User: The target is a site-specific integrase from Eubacteriales.

Target sequence: MPQVWSPEEIDKILAVIDTANPVGRRNYAIFLLLARTGLRISDVLGLKFSNINWKENCISLSQQKTGNALSLPLSKELGMAIISYLQDGRPQSSSAFIFLSHNAPFQPLGEHNNFNPEFHKYLRRAGIAIPTKRHTGVHTIRHSFATNMLRKGTPVQDVSQILGHSNISVTETYLRVDIEHMRLCSLSLEGLL

Starting minibinder: QKSNIFANFEKYTDEQWEEFNKIAAEIQEYYKKLEEAGGENAVQEFIDLLLKAVKEFEEKLKQ

Predicted starting complex, target first:
């Protein structure tokens, strides 16, 4: 079972990232993207400058895992975090990828980077317990994003679109505990009719 | 010389952010044309122009 982090826990994780140094500025932008968009880590690390549409204020990409097209809002918060990384963090490079390794030759971060050690470091800094009987990798940020949207009343259909799922069944499977609870509540109401 | 993302987030009004986005979109269109023409360092030129626009906005905010 993936761990579900509350919105408050997510904000604590973001707050402990030290943005006074180049690696911290990079990691802040990466984790902010994960937290605010629910993107997979591989899709965040694969972002190019061409994926940012400044005219329409959106991030447009083809998901690496599925090939599905996805378009997400670019908030002021996200845009400023990316600019801050470019300004005082990103090494000089002709690479079209936004996020780079800070070890020479400063190449794009590959799909082998999962950022789990960084995430666990930030959990510990934030004083957040890391449960031993749950999955606690970076993918749990996307799981938490979707779960928290459902708990706030976002329709499953809209959550599925935001995550770029090909059908509602994939979203329901990913979040089965909360969706099963909502189905049981719905069946109870139908029993009254 | 200090650039602090947290200090600058609160300074941009939504209107200023929209104005910046128009400038960034124009720079991005220039970059697309440069890349199509086979220009070297198109990405780095885009980054340089974008950061120049940020610097000019930050200077205006200090007024």
């Amino acid at each position: 079972m993936p761990q579900v982090w509350s919105p408050e826990e997510i904000d604590k994780i973001l707050a402990v990232i030290d943005t006074a140094n180049p690696v911290g500025r990079r990691n802040y932008a990466i984790f902010l993207l994960l937290a605010r968009t629910g993107l997979r880590i591989s899709d965040v690390l694969g972002l190019k400058f061409s994926n940012i549409n400044w005219k329409e204020n959106c991030i447009s990409l083809s998901q690496q895992k599925t090939g599905n097209a996805l378009s997400l809002p670019l908030s002021k918060e996200l845009g400023m975090a990316i600019i801050s990384y470019l300004q005082d963090g990103r090494p000089q490079s002709s690479s079209a990828f936004i996020f780079l390794s800070h070890n020479a030759p400063f190449q794009p971060l590959g799909e082998h980077n999962n950022f789990n050690p960084e995430f666990h470091k930030y959990l510990r800094r934030a004083g957040i317990a890391i449960p031993t009987k749950r999955h606690t990798g970076v993918h749990t940020i996307r799981h938490s994003f979707a779960t928290n949207m459902l708990r706030k009343g976002t329709p499953v259909q809209d959550v599925s679109q935001i995550l770029g799922h090909s059908n509602i069944s994939v979203t329901e499977t990913y979040l089965r505990v909360d969706i099963e609870h909502m189905r049981l509540c719905s069946l109870s109401l139908e029993g009254l009719l | 010389q200090k650039s602090n993302i947290f200090a600058n987030f609160e300074k941009y009004t939504d209107e200023q952010w929209e104005e910046f986005n128009k400038i960034a979109a124009e720079i991005q269109e220039y970059y697309k044309k440069l890349e199509e023409a086979g220009g070297e360092n198109a990405v780095q030129e885009f980054i340089d122009l974008l950061l120049k626009a940020v610097k000019e906005f930050e200077e205006k905010l200090k007024q």

Expert: All structures and binding effects here are model predictions, so experiments might show something different.

User: In the binder's third helix, F46 rests on target F49, and L51 on target L86 and Q87. What is the verdict on F46M/L51Y?

Expert: Detrimental, by prediction. M46 still meets F49, but Y51 keeps only Q87, and binder W17 loses target I83. Methionine may be a poorer match for an aromatic neighbor, or tyrosine may be too bulky. The starting design remains the parent sequence.

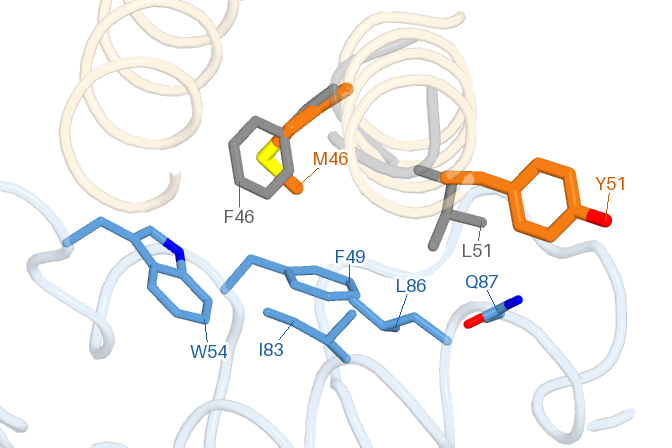
L51Y/F46M near target F49, L86 and Q87, with old side chains gray, new ones orange and target residues blue. Dashes in these pictures mark polar contacts in a single prediction; only those that persist from model to model count as bonds in the text.

User: Binder loop residue K2 has no steady contact, and Q44 in helix 3 hydrogen-bonds to the backbone of target S93. Does K2R/Q44P give the target a stronger partner?

Expert: Yes, a stronger one is predicted. R2 grazes target T19, and P44 lies against target S94. Binder I47 gains target L86, while binder W17 and V43 lose target I83 and A96. Proline may steady the start of its helix, though the credit cannot be divided. Both mutations enter the parent sequence.

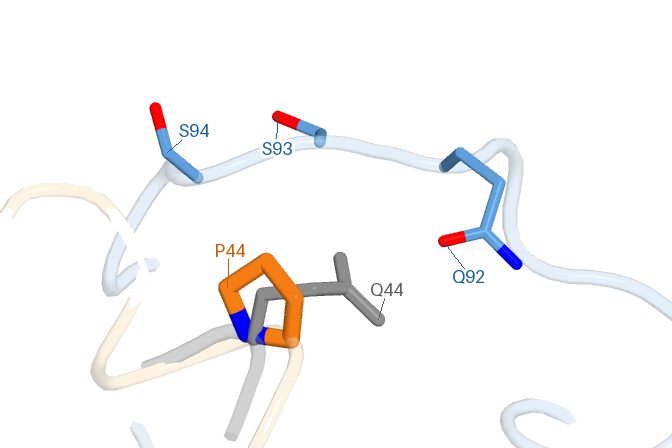
Q44P beside target Q92, S93 and S94.

User: F6 in binder helix 1 now sits against target Y28, M80, A81 and S84, while E35 in helix 2 brushes target A96. Is binding lost with F6V/E35D?

Expert: No, it is predicted to be preserved, and the parent sequence stays. Neither shorter side chain holds a steady contact. Binder I5, W17 and V43 pick up target T19, I83 and A96, which may compensate, although binder I47 loses target L86.

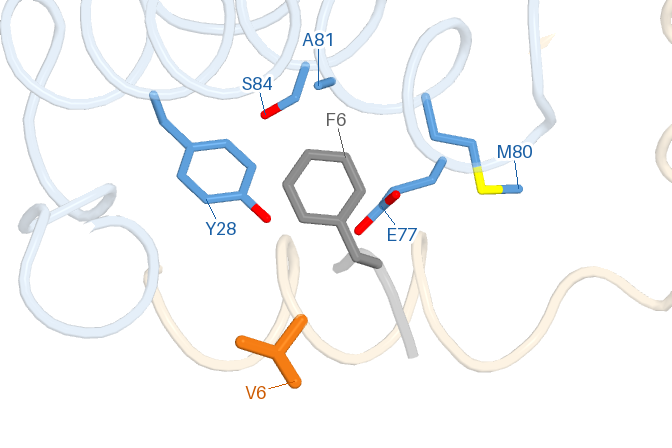
F6V facing target Y28, M80, A81 and S84.

User: Binder R2 grazes target T19, and A24 in helix 2 lies against target W54. What is the verdict on R2I/A24Q?

Expert: Strongly detrimental in the model, so neither is kept. I2 still grazes T19 and Q24 still meets W54, but binder F20 and A25 both lose W54, and binder I47 loses target L86. The longer glutamine may push its neighbors off the tryptophan, though R2I could contribute.

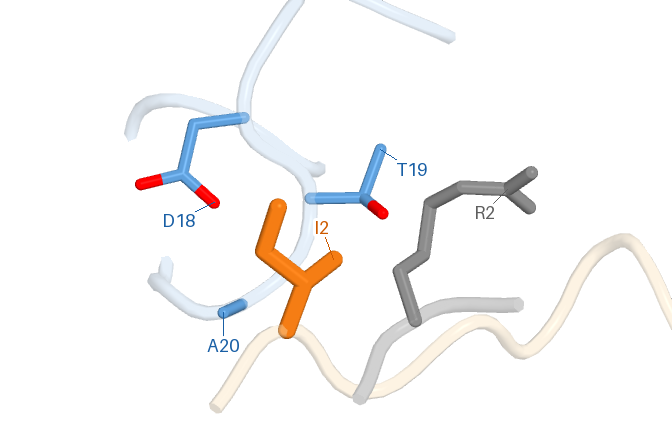
R2I near target D18, T19 and A20, with the old binder superimposed on the new pose.

User: Back to binder F46, on target F49, and binder L51, on target L86 and Q87. Does F46Y/L51A make a stronger partner?

Expert: No, an equivalent one is expected, and the parent sequence stands. Y46 keeps F49 and hydrogen-bonds to target W54, while A51 touches only Q87. Binder Y31 gains F49, and binder V54 loses target I83. Gains and losses may cancel. Since A51 also lacks L86, that missing contact alone seems unlikely to explain the F46M/L51Y result.

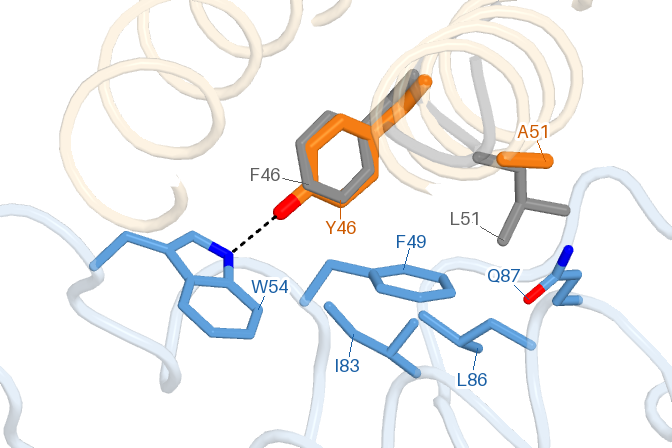
F46Y/L51A among target F49, W54, I83, L86 and Q87.

User: A25 in binder helix 2 touches target W54 and K55. Is binding lost with A25S?

Expert: No, predicted binding holds level, so the parent sequence is unchanged. S25 keeps both contacts, probably because serine is nearly as small as alanine. Binder I5 gains target T19 and Y28, and binder W17 gains target I83, without a clear benefit.

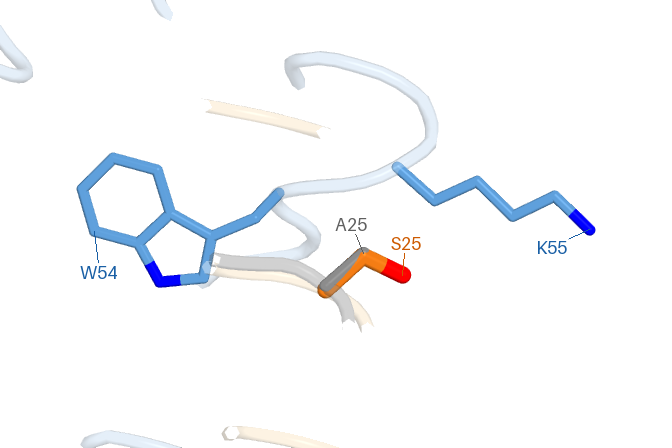
A25S next to target W54 and K55.

User: F9 in binder helix 1 leans on target M80, and F20 in helix 2 on target W54 and I83. What is the verdict on F9D/F20N?

Expert: Severely detrimental, as modelled, and the mutant is dropped. It cannot be placed on the target with confidence, so there are no new contacts to describe. Replacing two hydrophobic rings with a charged and a polar side chain probably leaves this nonpolar surface poorly covered, and may also loosen the binder's fold.

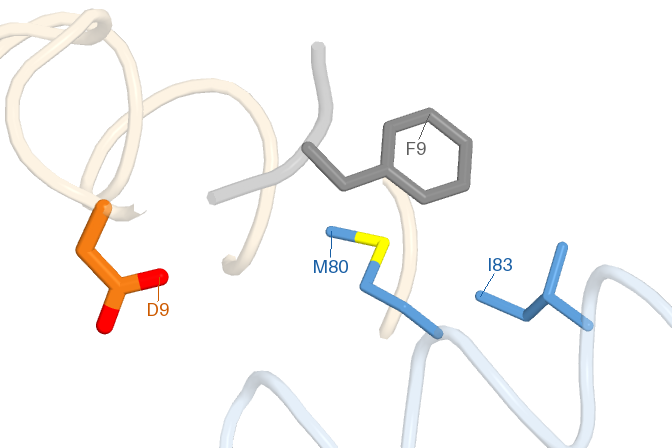
F9D near target M80 and I83, with the mutant overlaid on the parent's pose.

User: N21 in binder helix 2 touches target W54 and hydrogen-bonds to target N57. Binder loop residue E40 skims target S94. Does N21F/E40R make a stronger partner?

Expert: No, a weaker one is predicted, and it is set aside. F21 reaches W54, N57 and target K76 but cannot make the hydrogen bond, and R40 has no steady contact. Binder F20, V43 and V54 lose target W54, S94 and I83, respectively. The ring may crowd a site suited to a small polar group, though the charge reversal could also matter.

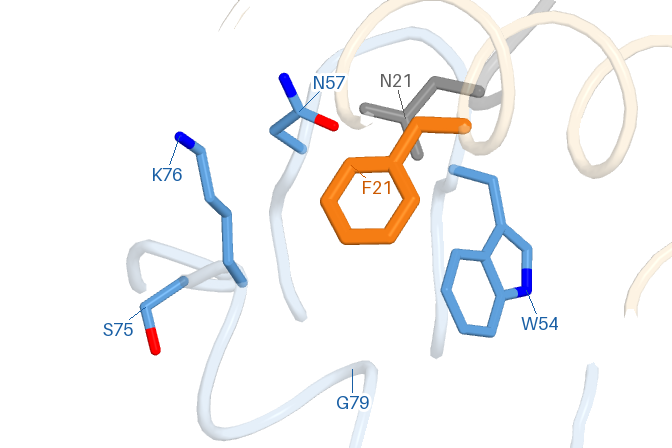
N21F amid target W54, N57 and K76.

User: Binder A24 lies against target W54. Is binding lost with A24Y?

Expert: Yes, predicted binding falls sharply, so alanine stays. Y24 touches W54 and target I83, but the binder shifts. Its F20, I47 and V54 lose target W54, L86 and I83, while its W17 and V43 gain target I83 and A96. This single mutation, in line with the A24Q mutant, suggests there is room only for a very small side chain.

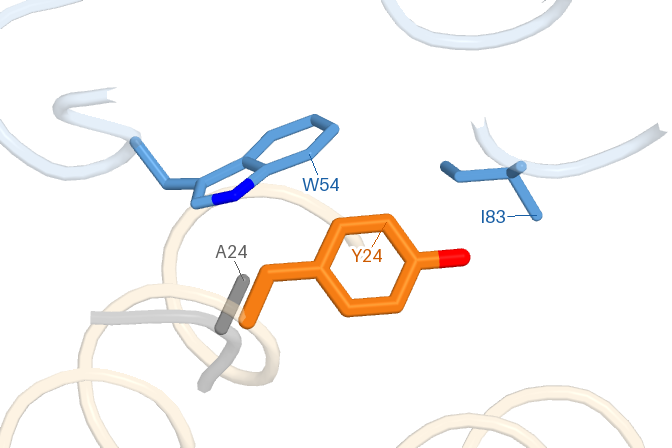
A24Y against target W54 and I83.

User: Binder E40, in the loop before helix 3, only skims target S94. What is the verdict on E40P?

Expert: Neutral in the prediction, and it is not carried forward. P40 skims S94 too, while binder V43 gains target A96 and binder I47 loses target L86. This position at the rim seems to need neither its charge nor a flexible backbone.

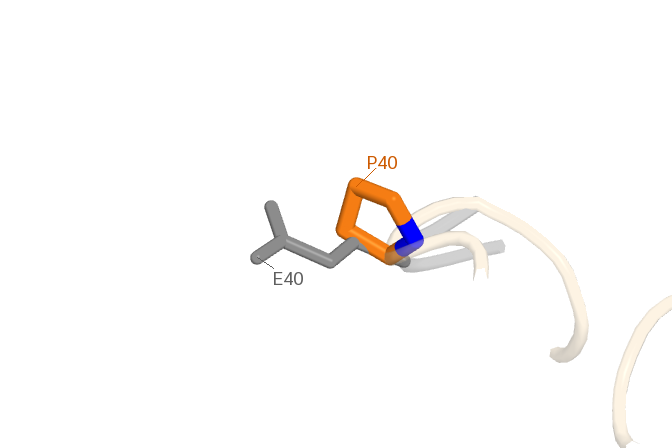
E40P, with no target residue close enough to be drawn.

User: Binder F6 contacts target Y28, M80, A81 and S84, and binder F46 contacts target F49. Does F6W/F46I make a stronger partner?

Expert: No, a far weaker one is predicted, with no reliable placement on the target. Tryptophan may overfill the site at 6, and branched isoleucine may fit F49 less well than a flat ring, but their effects cannot be separated. The parent sequence stays.

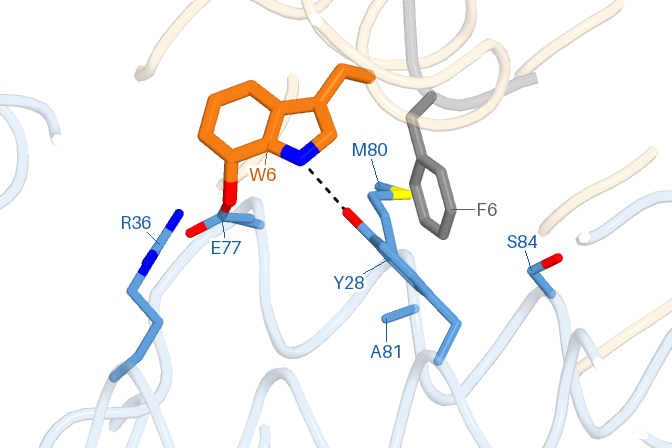
F6W near target Y28, M80, A81 and S84.

User: I5 in binder helix 1 lightly touches target R25 and S84, and L50 in helix 3 lightly touches target W54 and L86. Is binding lost with I5V/L50I?

Expert: No, it is expected to be preserved. Neither V5 nor I50 makes a steady contact, which suggests those light touches contribute little. The parent sequence keeps its residues.

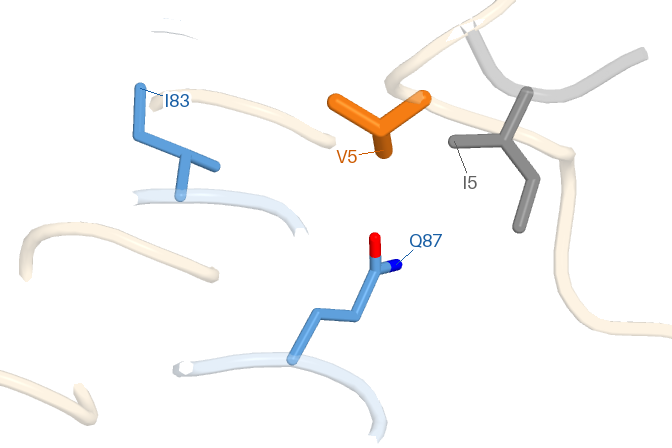
I5V near target I83 and Q87, with the old binder superimposed on the new pose.

User: In binder helix 2, W17 rests on target K76 and M80, and A25 on target W54 and K55. What is the verdict on W17Q/A25F?

Expert: Detrimental, according to the model, so it is not kept. Q17 holds only K76 and F25 only K55, although binder F9 gains K76. Glutamine probably cannot replace tryptophan's broad face over M80, and phenylalanine may be too large to nestle beside W54.

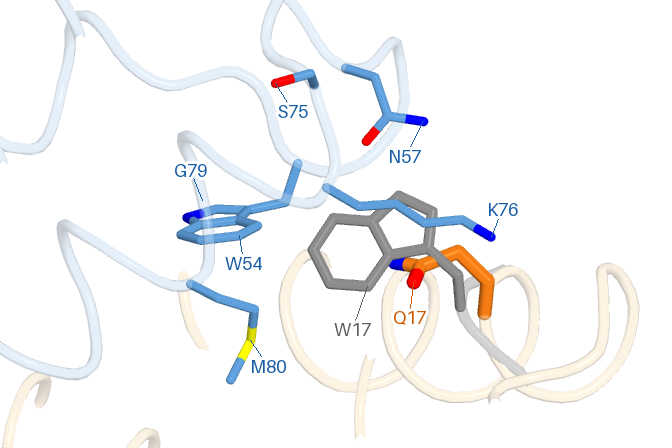
W17Q near target W54, K76, G79 and M80.

User: Binder F6 sits on target Y28, M80, A81 and S84, and binder P44 on target S94. Does F6W/P44Q make a stronger partner?

Expert: No, a weaker one is predicted, leaving the parent sequence in place. W6 adds target T19 and R25 but gives up M80. Q44 regains its hydrogen bond to the backbone of target S93, while binder V43 gains target A96 and binder I47 loses target L86. Both mutants carrying W6 fare badly, hinting that it is too large, though losing the proline may also cost something.

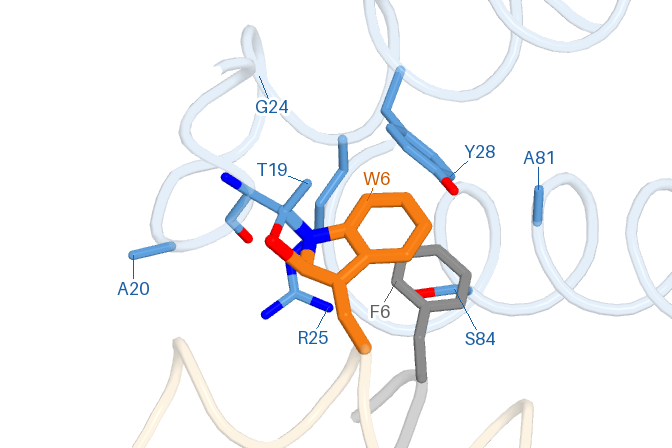
F6W among target T19, R25, Y28, A81 and S84, with the old binder superimposed on the new pose.

User: Binder loop residue Y12 touches target M80 and makes a backbone hydrogen bond with target K76. Binder N21 touches target W54 and hydrogen-bonds to target N57. Is binding lost with Y12W/N21T?

Expert: No, it is predicted to improve, and both mutations join the parent sequence. W12 and T21 keep the same contacts, while binder W17 gains target I83 and binder F20 loses W54. The contacts don't explain the gain. Threonine does stay small and polar beside N57, unlike the earlier phenylalanine.

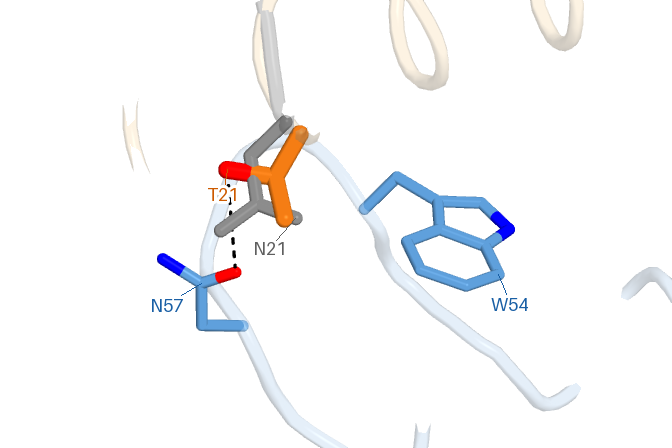
N21T beside target W54 and N57.

User: Binder F9 now lies on target M80 and I83. What is the verdict on F9M?

Expert: Beneficial, by prediction, so M9 goes into the parent sequence. It keeps both contacts, and neighboring binder E10 gains M80 and a backbone hydrogen bond with target K76. Binder W12 loses M80, and binder W17 loses I83. A flexible side chain that is still hydrophobic may let helix 1 settle more snugly.

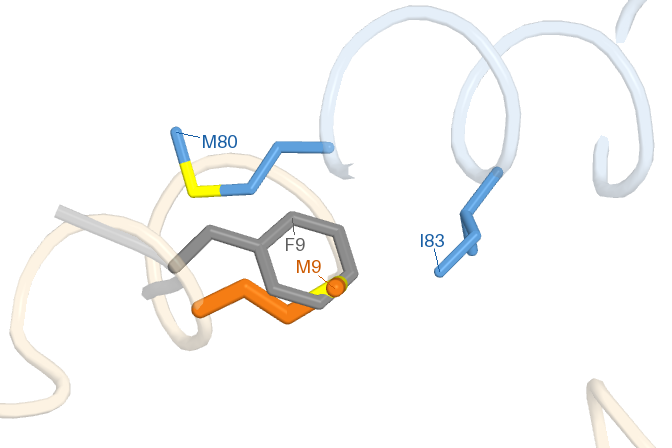
F9M against target M80 and I83.

User: Binder W12 makes a backbone hydrogen bond with target K76, and binder P44 rests on target S94. Does W12M/P44S make a stronger partner?

Expert: No, a much weaker one is expected, and it is dropped. M12 keeps the hydrogen bond, but S44 only brushes target S93 and S94. Binder M9, V43 and I47 lose target I83, S95 and L86, while binder V43 and L51 gain target A96 and L86. Losing either the proline's rigidity or the tryptophan's bulk may unsettle the helices.

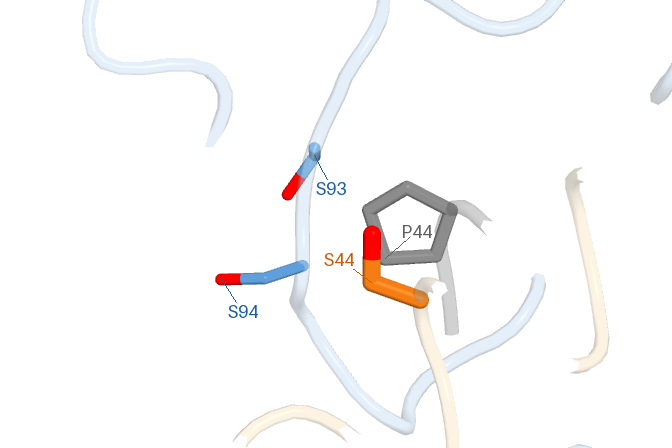
P44S beside target S93 and S94.

User: Binder loop residue S3 grazes target R25 and D88, and binder W17 covers target W54, K76, G79 and M80. Is binding lost with S3D/W17Q?

Expert: Yes, predicted binding declines steeply, so neither is kept. D3 has no steady contact, and Q17 again holds only K76. Binder T21 and A25 lose W54 and binder F6 loses target S84, though binder L51 gains target L86. Both mutants with Q17 suffer, which points to the missing tryptophan, although aspartate near D88 could also be repelled.

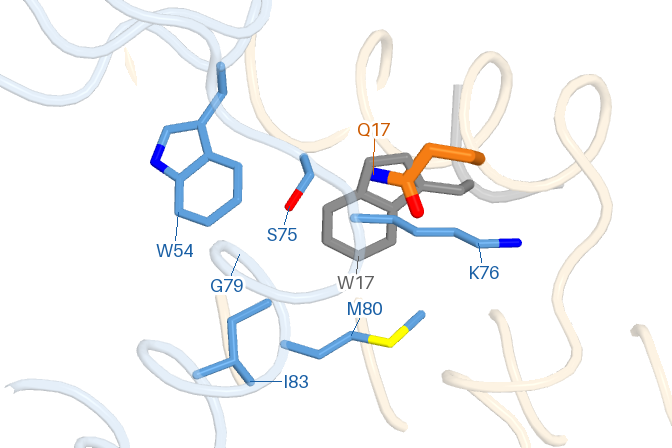
W17Q near target W54, K76, G79 and M80.

User: Which design is best overall, and what does this target want from a binder?

Expert: The best carries K2R/F9M/Y12W/N21T/Q44P. It is predicted to bind far better than the starting design, with a confidently modelled interface.

Final sequence: QRSNIFANMEKWTDEQWEEFTKIAAEIQEYYKKLEEAGGENAVPEFIDLLLKAVKEFEEKLKQ

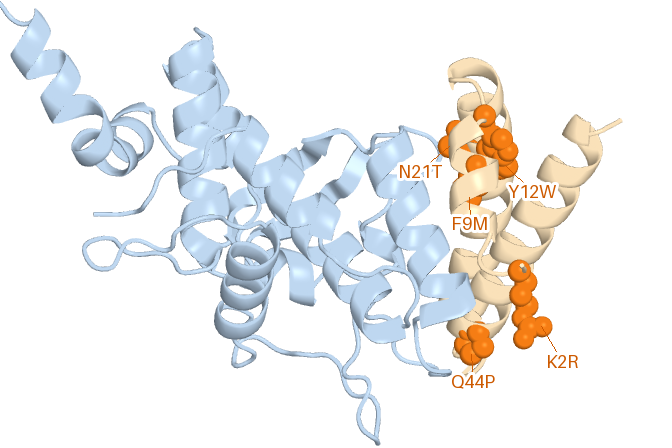
The final complex, with the target pale blue, the binder pale orange and side chains that differ from the start as orange spheres.

The predictions favor hydrophobic cover over target M80 and I83, supplied by binder F6, M9, W17 and F20. Methionine does better than phenylalanine at 9, and tryptophan is favored at 17. Around target W54, they favor small residues: alanine at binder 24, alanine or serine at 25, and a small polar side chain at 21. Binder Q28 meets the target backbone there through hydrogen bonds, though it is never varied.

On helix 3, binder V43, F46 and I47 cover target F49, and the predictions lean toward phenylalanine or tyrosine at 46 and proline at 44. These preferences, like tryptophan at 12, rest on paired mutations. Binder positions 5, 35, 40 and 50 appear tolerant.

The clearest thing to avoid is bulk at binder 24. Less certainly, the predictions also disfavor polar replacements at 9, 17 and 20, tryptophan at 6, and large rings at 21, 25 and 51.